Interviewer: The target is a bacterial peptidase A2 domain-containing protein: MELSRVSGRLTGPTGRSERVELLVDTGATLLVIPHDLAERLDVAPLRTQPVVIAGGQRDIWPVGEVRLAVNGQEVTTPCFIAPGGPALLGAVALESLFLAVDPVARRLIPVEGFVG

The starting design is a 70-residue minibinder: DALRRFKRLLREYRRELREVRGDPEAFEEKAVDAFDELYAFIDQSPPEVRERLRRLMRRFRQFILRLAQQ

Here is the predicted structure of the unmutated complex.
Amino acid sequence: MELSRVSGRLTGPTGRSERVELLVDTGATLLVIPHDLAERLDVAPLRTQPVVIAGGQRDIWPVGEVRLAVNGQEVTTPCFIAPGGPALLGAVALESLFLAVDPVARRLIPVEGFVG
Amino acid sequence: DALRRFKRLLREYRRELREVRGDPEAFEEKAVDAFDELYAFIDQSPPEVRERLRRLMRRFRQFILRLAQQ
Repeated sequence: MELSRVSGRLTGPTGRSERVELLVDTGATLLVIPHDLAERLDVAPLRTQPVVIAGGQRDIWPVGEVRLAVNGQEVTTPCFIAPGGPALLGAVALESLFLAVDPVARRLIPVEGFVG
Repeated sequence: DALRRFKRLLREYRRELREVRGDPEAFEEKAVDAFDELYAFIDQSPPEVRERLRRLMRRFRQFILRLAQQ
């Protein structure tokens, strides 16, 4: 959790793009972006998804899709759209980029994927 | 003022979601519309009321979750 912010680029479906600071949070599954950023990138909610949040409580959040680029890796990925707060880079987003956390260097490093 | 308008939108969406509860596709579409409009409302509200609106929005999300499971 002490990691860290990493710089990334988010690109919406109409080509709008912003460089963003992403807080690495492996407790989250998907990339999470605040709604004001989603709206600036023309990322609309497309469906809803039940989730479990901290403490085991259940919730339901809207989900959109966005193109995410970090450290030279790029993927189109689903994202939760939050009513505010920071953009979070979750475990699924990291895996989709073939990146892992190096806790010693405090940075993201490339990793090999898994096919099963 | 923002609080009262937000609460009115919530009441309207609750009613609409109840009306379409028996139709999963219509329910999902209405829920997505509600998220889009209500989150935009929060973003456009003065900063000092946003946390209160987010708490109301969380209660609304719990309502959607409970209604979808019935």

Where do they meet?

Designer: The binder's second helix lies across a target surface that includes His35, Pro45, Arg47, Thr48, Pro62 and Pro83, beside the acidic Asp36 and Glu39. Its third helix meets the target strand running through Arg58, Asp59 and Ile60. All structures and binding effects here are computed, not measured. Each round makes replacements in the best binder so far, the baseline.

Interviewer: What happens with phenylalanine 35 to leucine, alanine 40 to serine, arginine 58 to phenylalanine and arginine 66 to aspartate?

Designer: The modelled interaction gets much weaker. In the baseline, binder Phe35 rests against the target's Thr48, Ile60 and Pro62, while the other three residues make little or no contact. The variant has no reliable placement, so its contacts cannot identify a cause.

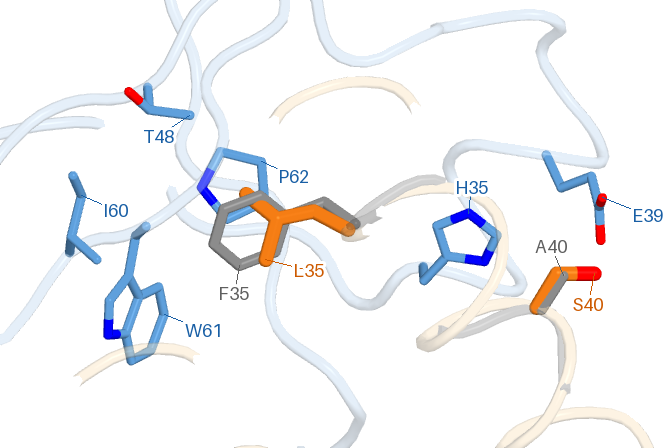
Phenylalanine 35 to leucine and alanine 40 to serine, overlaid on the baseline pose near target Glu39 and Pro62, with old side chains gray, new ones orange and target residues blue. In every panel, a dashed line is a polar contact in that particular model; some don't hold up in repeat predictions, and the text doesn't count them.

Interviewer: And leucine 9 to methionine, phenylalanine 35 to leucine, tyrosine 39 to methionine and aspartate 43 to proline?

Designer: That set is expected to hurt badly. Binder Tyr39 ordinarily sits among the target's His35, Pro62, Ile81, Ala82 and Pro83, and binder Asp43 hydrogen-bonds to target His35 and the backbone of target Asp36. The new arrangement is uncertain, though proline may distort the second helix.

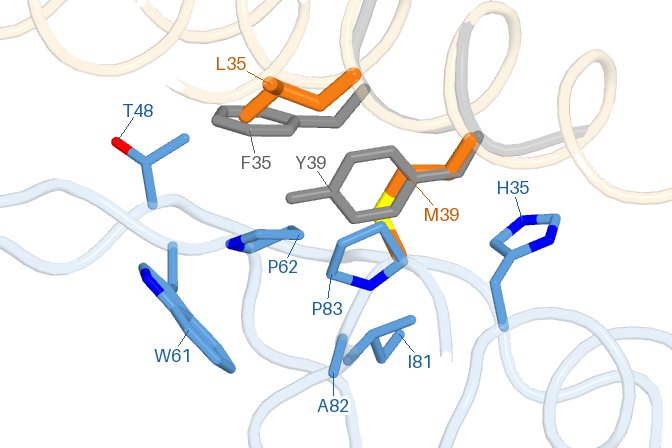
Tyrosine 39 to methionine and phenylalanine 35 to leucine, overlaid near target His35 and Pro62.

Interviewer: What about phenylalanine 35 to tryptophan, tyrosine 39 to serine, aspartate 43 to asparagine and arginine 58 to tyrosine?

Designer: The variant greatly underperforms in silico and finds no dependable pose. Serine is probably too small to fill the tyrosine's space, and tryptophan may crowd target Ile60 and Pro62, but neither effect is isolated.

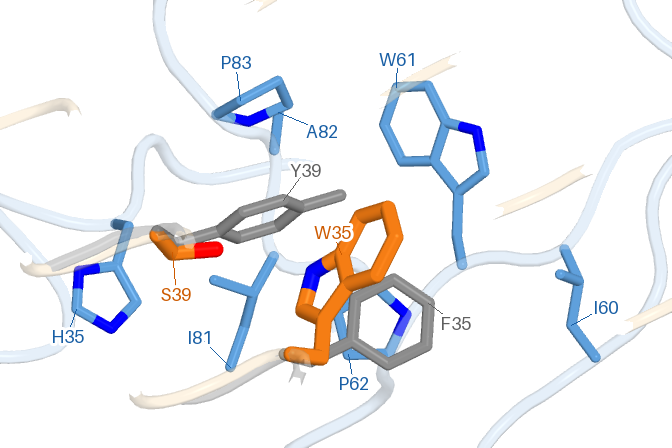
Phenylalanine 35 to tryptophan and tyrosine 39 to serine, overlaid near target Ile60, Pro62 and Pro83.

Interviewer: How do alanine 31 to serine, aspartate 36 to lysine, tyrosine 39 to valine and aspartate 43 to arginine fare?

Designer: They are predicted to be very harmful together. Both binder aspartates hydrogen-bond to target His35 in the baseline. Reversing their charges while removing the neighboring ring could disrupt that patch, although the new contacts are unresolved.

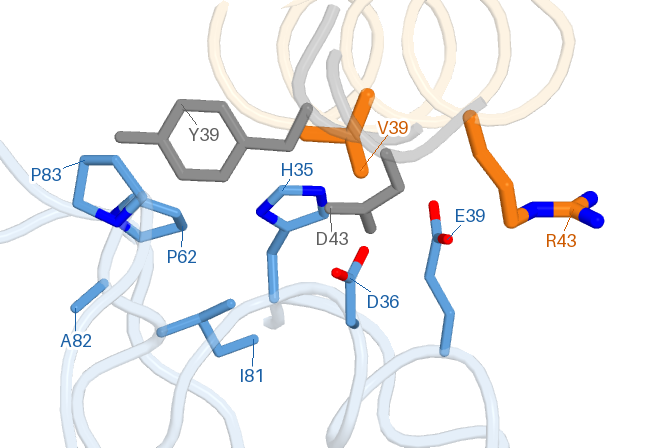
Tyrosine 39 to valine and aspartate 43 to arginine, near target His35, Asp36 and Glu39.

Interviewer: Take glutamate 28 to serine, arginine 54 to proline, arginine 58 to histidine and glutamine 62 to histidine.

Designer: The modelled interaction gets far weaker, with no clear docking position. Serine probably cannot reach target Thr48, whose side chain and backbone both hydrogen-bond to binder Glu28. Proline replaces an arginine that touches target Pro83, and it may also bend the third helix.

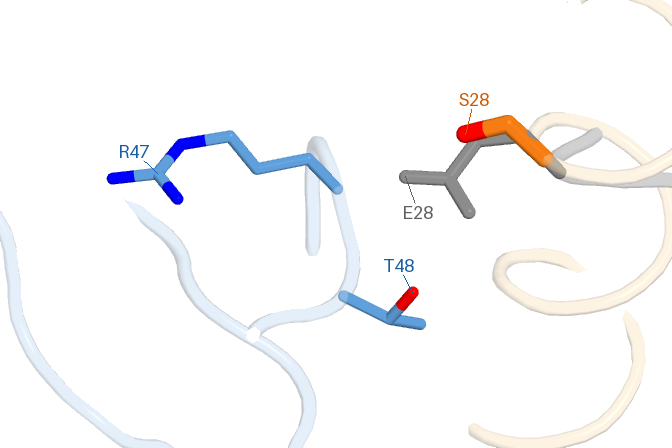
Glutamate 28 to serine, beside target Arg47 and Thr48.

Interviewer: What comes of aspartate 36 to tryptophan and glutamine 44 to histidine?

Designer: The pair is expected to help, and both enter the baseline. Binder Asp36, on the second helix, offers a hydrogen bond to target His35 and contact with target Pro45. Tryptophan gives up that bond but spreads across the target's His35, Ala38, Glu39, Val43, Ala44 and Pro45. Binder Asp43 also settles against target His35, while binder His44 only grazes target Glu39. Burying surface under the broad ring is the likely benefit, though this round does not separate the replacements.

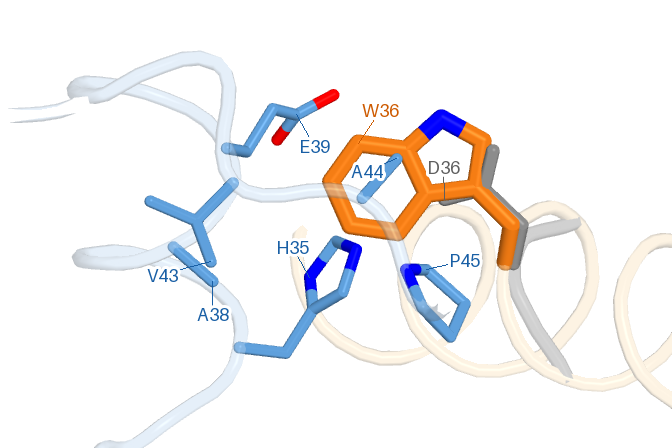
Aspartate 36 to tryptophan, among target His35, Ala38, Val43 and Pro45.

Interviewer: And glutamate 29 to arginine, phenylalanine 35 to leucine, tyrosine 39 to methionine and glutamine 69 to aspartate?

Designer: This underperforms the new baseline in silico by a wide margin. Binder Leu35 keeps target Pro62 but loses target Thr48 and Ile60, and binder Trp36 trades target Val43 and Ala44 for Ile81. Yet binder Met39 retains the tyrosine's partners, and binder Asp69 gains a salt bridge to target Arg58, so contacts explain the drop only partly.

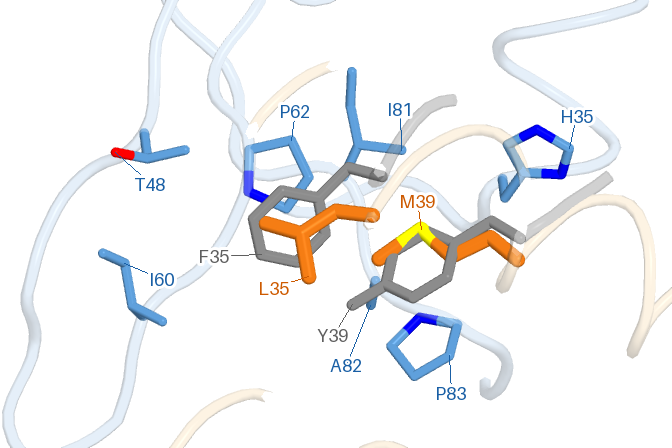
Tyrosine 39 to methionine and phenylalanine 35 to leucine, near target Thr48, Pro62 and Ile81.

Interviewer: What about phenylalanine 35 to tyrosine, tyrosine 39 to phenylalanine, arginine 61 to alanine and glutamine 62 to lysine?

Designer: The combination is predicted to be very harmful, and its pose is uncertain. Both rings survive, but one gains a hydroxyl and the other loses it. Alanine also cannot reproduce binder Arg61's salt bridge to target Asp59. Any of these changes could contribute.

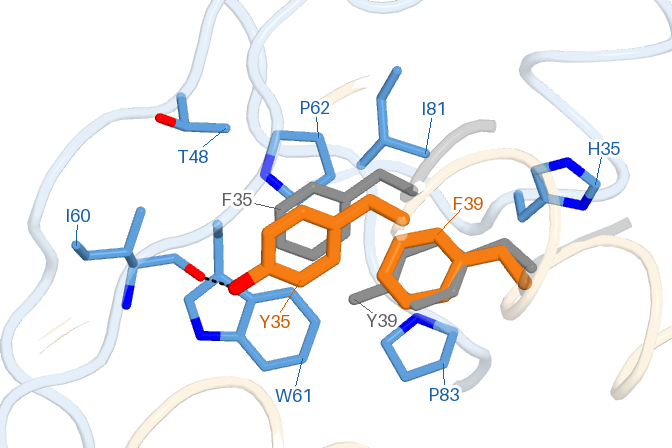
Tyrosine 39 to phenylalanine and phenylalanine 35 to tyrosine, near target His35, Ile60 and Pro62.

Interviewer: Suppose the round has only phenylalanine 35 to leucine and tyrosine 39 to methionine.

Designer: The modelled interaction gets much weaker, with no trustworthy placement. This pair alone is therefore enough to do damage, perhaps because both rings around target Pro62 give way to more flexible side chains.

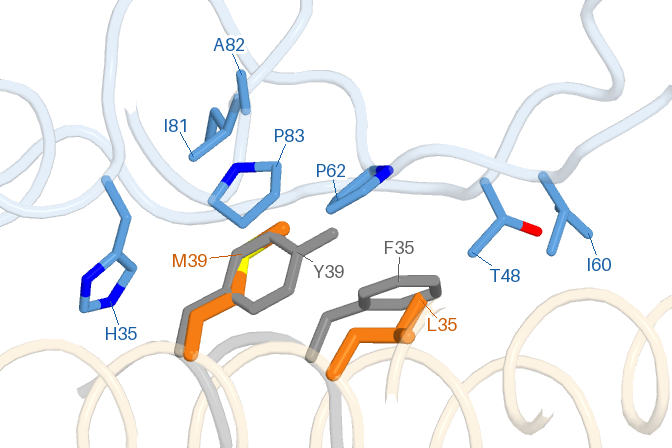
Tyrosine 39 to methionine and phenylalanine 35 to leucine, around target Pro62.

Interviewer: And tyrosine 39 to methionine with arginine 58 to phenylalanine?

Designer: That is expected to hurt greatly, even with binder Phe35 intact. Methionine reaches the target's His35, Ile81 and Pro83 but loses Pro62 and Ala82. Binder Phe58 adds contact with target Asp59 without rescuing the design. I infer that methionine is a poor substitute for the flat tyrosine ring.

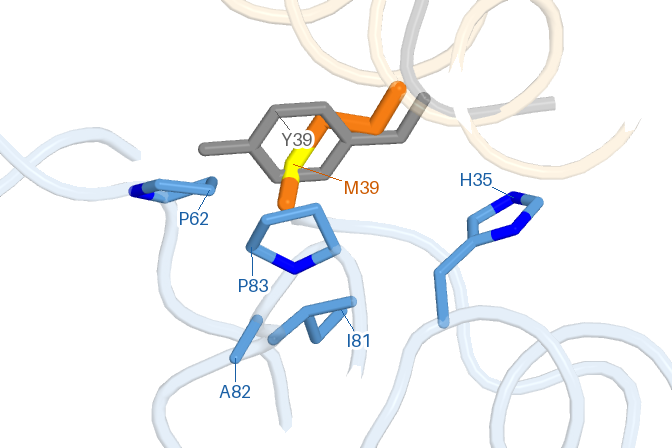
Tyrosine 39 to methionine, among target His35, Pro62 and Pro83.

Interviewer: How about glutamate 28 to aspartate, tyrosine 39 to leucine, arginine 61 to glutamine and glutamine 69 to lysine?

Designer: In silico, it underperforms severely. Binder Asp28 preserves the hydrogen bonds to target Thr48, but binder Leu39 reaches only target His35 and Pro83. Binder Gln61 exchanges the salt bridge for a hydrogen bond to target Ile60's backbone, and binder Trp36 loses target Ala38 and Val43. Thinner packing and the lost charge pair may both matter.

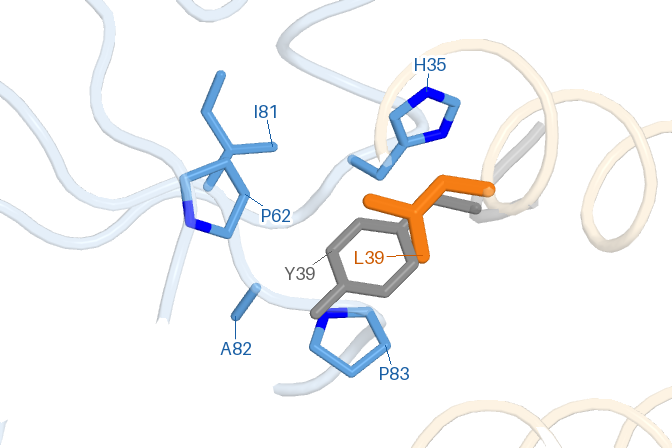
Tyrosine 39 to leucine, near target His35, Ile81 and Pro83.

Interviewer: What follows from valine 32 to proline, arginine 61 to leucine, glutamine 62 to serine and isoleucine 64 to methionine?

Designer: They are predicted to be highly harmful, leaving the placement unresolved. Proline may disturb the helix where binder Val32 meets target Pro45 and Arg47. The other replacements alter the face against the target's Arg58 to Ile60 strand, including the charge paired with its Asp59.

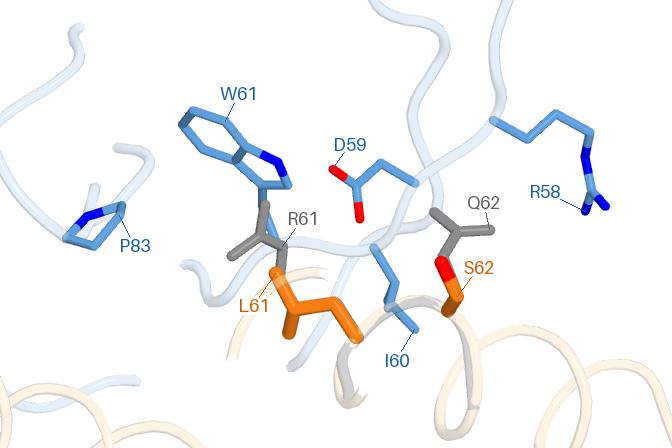
Arginine 61 to leucine and glutamine 62 to serine, overlaid near target Arg58, Asp59 and Ile60.

Interviewer: And alanine 40 to serine with proline 47 to glutamate?

Designer: These are predicted to be harmless but bring no clear gain, so the baseline stays. Serine forms a hydrogen bond to target Glu39, which alanine only brushes, and binder position 47 makes no lasting contact either way. The new bond may merely replace one to water.

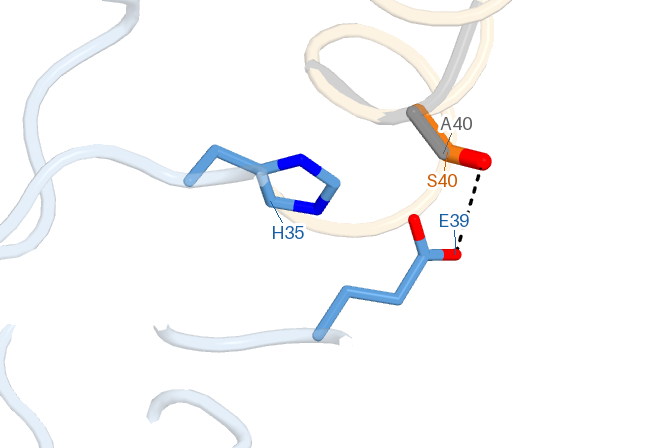
Alanine 40 to serine, beside target His35 and Glu39.

Interviewer: What about glutamate 28 to glutamine and tryptophan 36 to threonine?

Designer: The modelled interaction gets far weaker. Threonine only skims target Pro45, vacating the patch that tryptophan covers. Glutamine keeps the bond to target Thr48's side chain but loses the one to its backbone. This supports a large ring at binder position 36, though either loss could count.

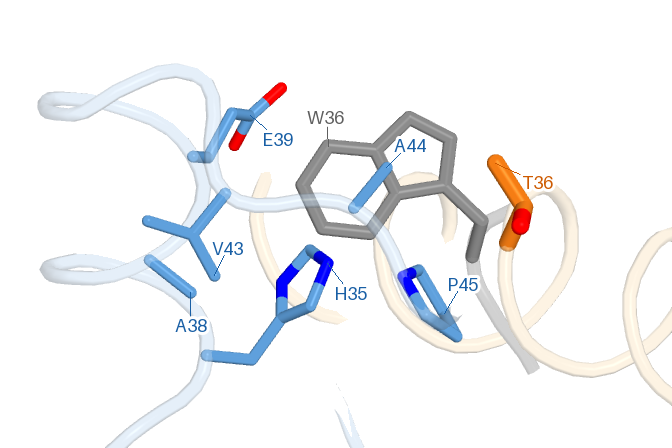
Tryptophan 36 to threonine, near target Ala38, Val43 and Pro45.

Interviewer: Consider phenylalanine 35 to leucine, tyrosine 39 to methionine, arginine 50 to lysine and glutamine 69 to aspartate.

Designer: The set is expected to hurt substantially. Binder Asp69 again pairs with target Arg58, and binder Met39 keeps the tyrosine's neighbors. However, binder Leu35 holds only target Pro62, and binder Trp36 slips off target Ala38 and Val43. The salt bridge apparently cannot offset replacing both rings.

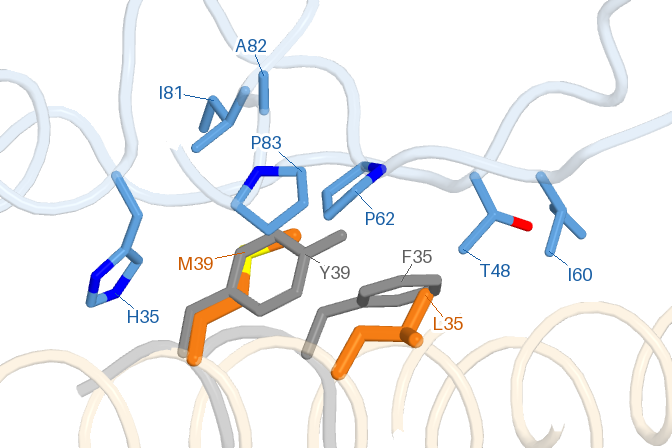
Tyrosine 39 to methionine and phenylalanine 35 to leucine, near target His35, Ile60 and Pro62.

Interviewer: How do glutamate 28 to arginine, aspartate 43 to glutamate, arginine 61 to glutamate and isoleucine 64 to valine fare?

Designer: They are predicted to be very harmful, and the variant has no reliable pose. In the baseline, binder Glu28 lies against target Arg47 and binder Arg61 pairs with target Asp59, so both reversals could bring like charges together. The other replacements change the reach of side chains touching target His35 and Ile60. Repulsion is plausible, but the effects cannot be separated.

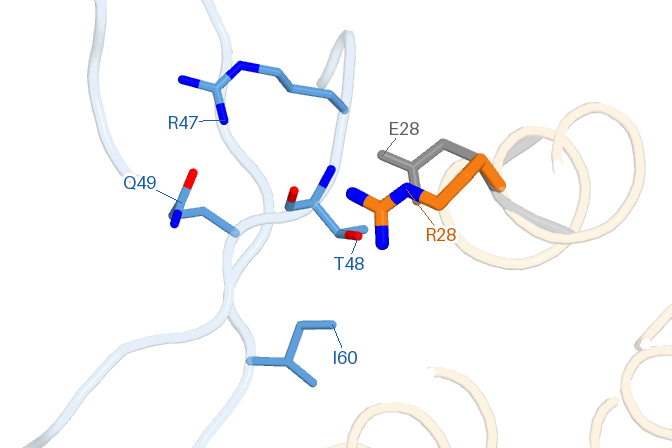
Glutamate 28 to arginine, overlaid near target Arg47 and Thr48.

Interviewer: And alanine 31 to serine, phenylalanine 35 to leucine, alanine 40 to leucine and glutamine 69 to aspartate?

Designer: This variant outperforms the baseline in silico, and all four replacements carry forward. Binder Leu40 lies against target Glu39, which alanine hardly reaches, and binder Asp69 turns a glancing contact with target Arg58 into a salt bridge. The binder's Val32, Ile42 and His44 gain contact with target Leu46, His35 and Glu39, respectively. Binder Ser31, like the alanine, only brushes target Thr48.

There are costs: binder Leu35 keeps only target Pro62, binder Trp36 loses target His35, binder Tyr39 loses target Ile81, and binder Asp43 loses its bond to the target backbone. Leucine at binder position 35 thus seems tolerable in this setting, with the tyrosine retained, but no single replacement can take the credit.

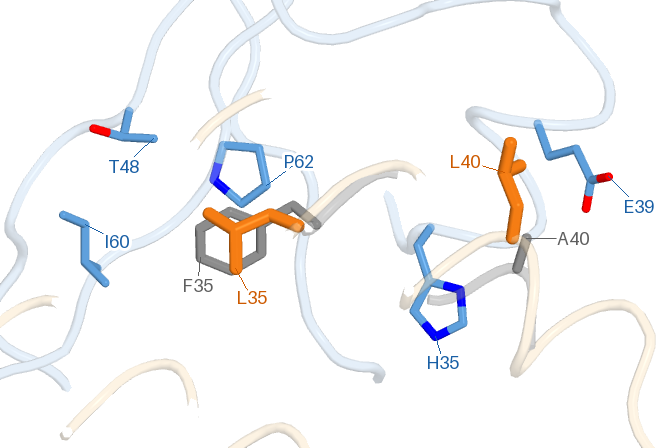
Phenylalanine 35 to leucine and alanine 40 to leucine, near target Glu39, Ile60 and Pro62.

Interviewer: What happens with serine 31 to tyrosine and tyrosine 39 to serine?

Designer: The modelled interaction gets much weaker, and the placement becomes uncertain. Serine probably cannot span target His35, Pro62 and Pro83 as binder Tyr39 does. A bulky ring at binder position 31 may also crowd target Thr48, which the baseline's serine only grazes.

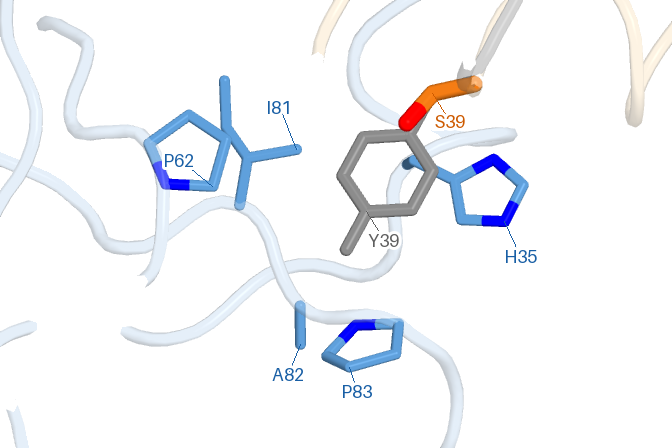
Tyrosine 39 to serine, overlaid near target His35, Pro62 and Pro83.

Interviewer: Which design comes out best overall?

Designer: The one carrying Ser31, Leu35, Trp36, Leu40, His44 and Asp69, which far outperforms the starting binder in silico and has a confidently predicted interface: DALRRFKRLLREYRRELREVRGDPEAFEEKSVDALWELYLFIDHSPPEVRERLRRLMRRFRQFILRLADQ

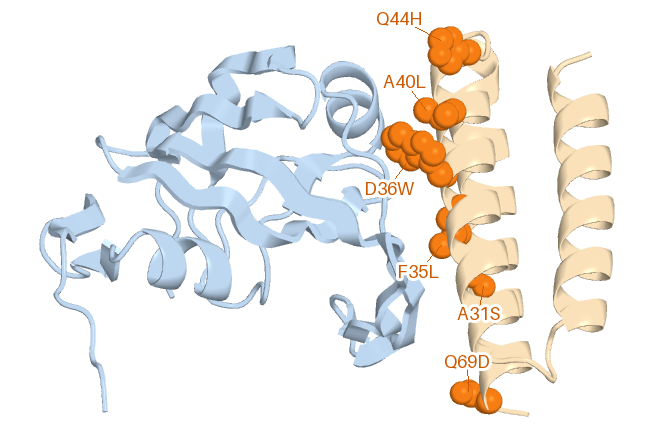
The whole final complex, with the target pale blue, the binder pale orange and the side chains that differ from the start as orange spheres.

Interviewer: What does this target want from a binder?

Designer: The predictions favor two broad rings on the binder's second helix: Trp36 over the target's Ala38, Val43, Ala44 and Pro45, and Tyr39 among its His35, Pro62 and Pro83. Around them, they favor nonpolar side chains at binder positions 32, 35, 40 and 42, with hydrogen bonds from binder Glu28, Asp43 and His44 to target Thr48, His35 and Glu39, respectively. On the third helix, they favor complementary charges, binder Arg61 for target Asp59 and binder Asp69 for target Arg58, with binder Ile64 and Leu65 covering target Ile60.

They disfavor replacing binder Tyr39, shrinking binder Trp36, removing or reversing the charges at binder positions 28, 43 and 61, and putting proline inside the helices. Every round changes several residues at once, so each preference is an inference from combinations.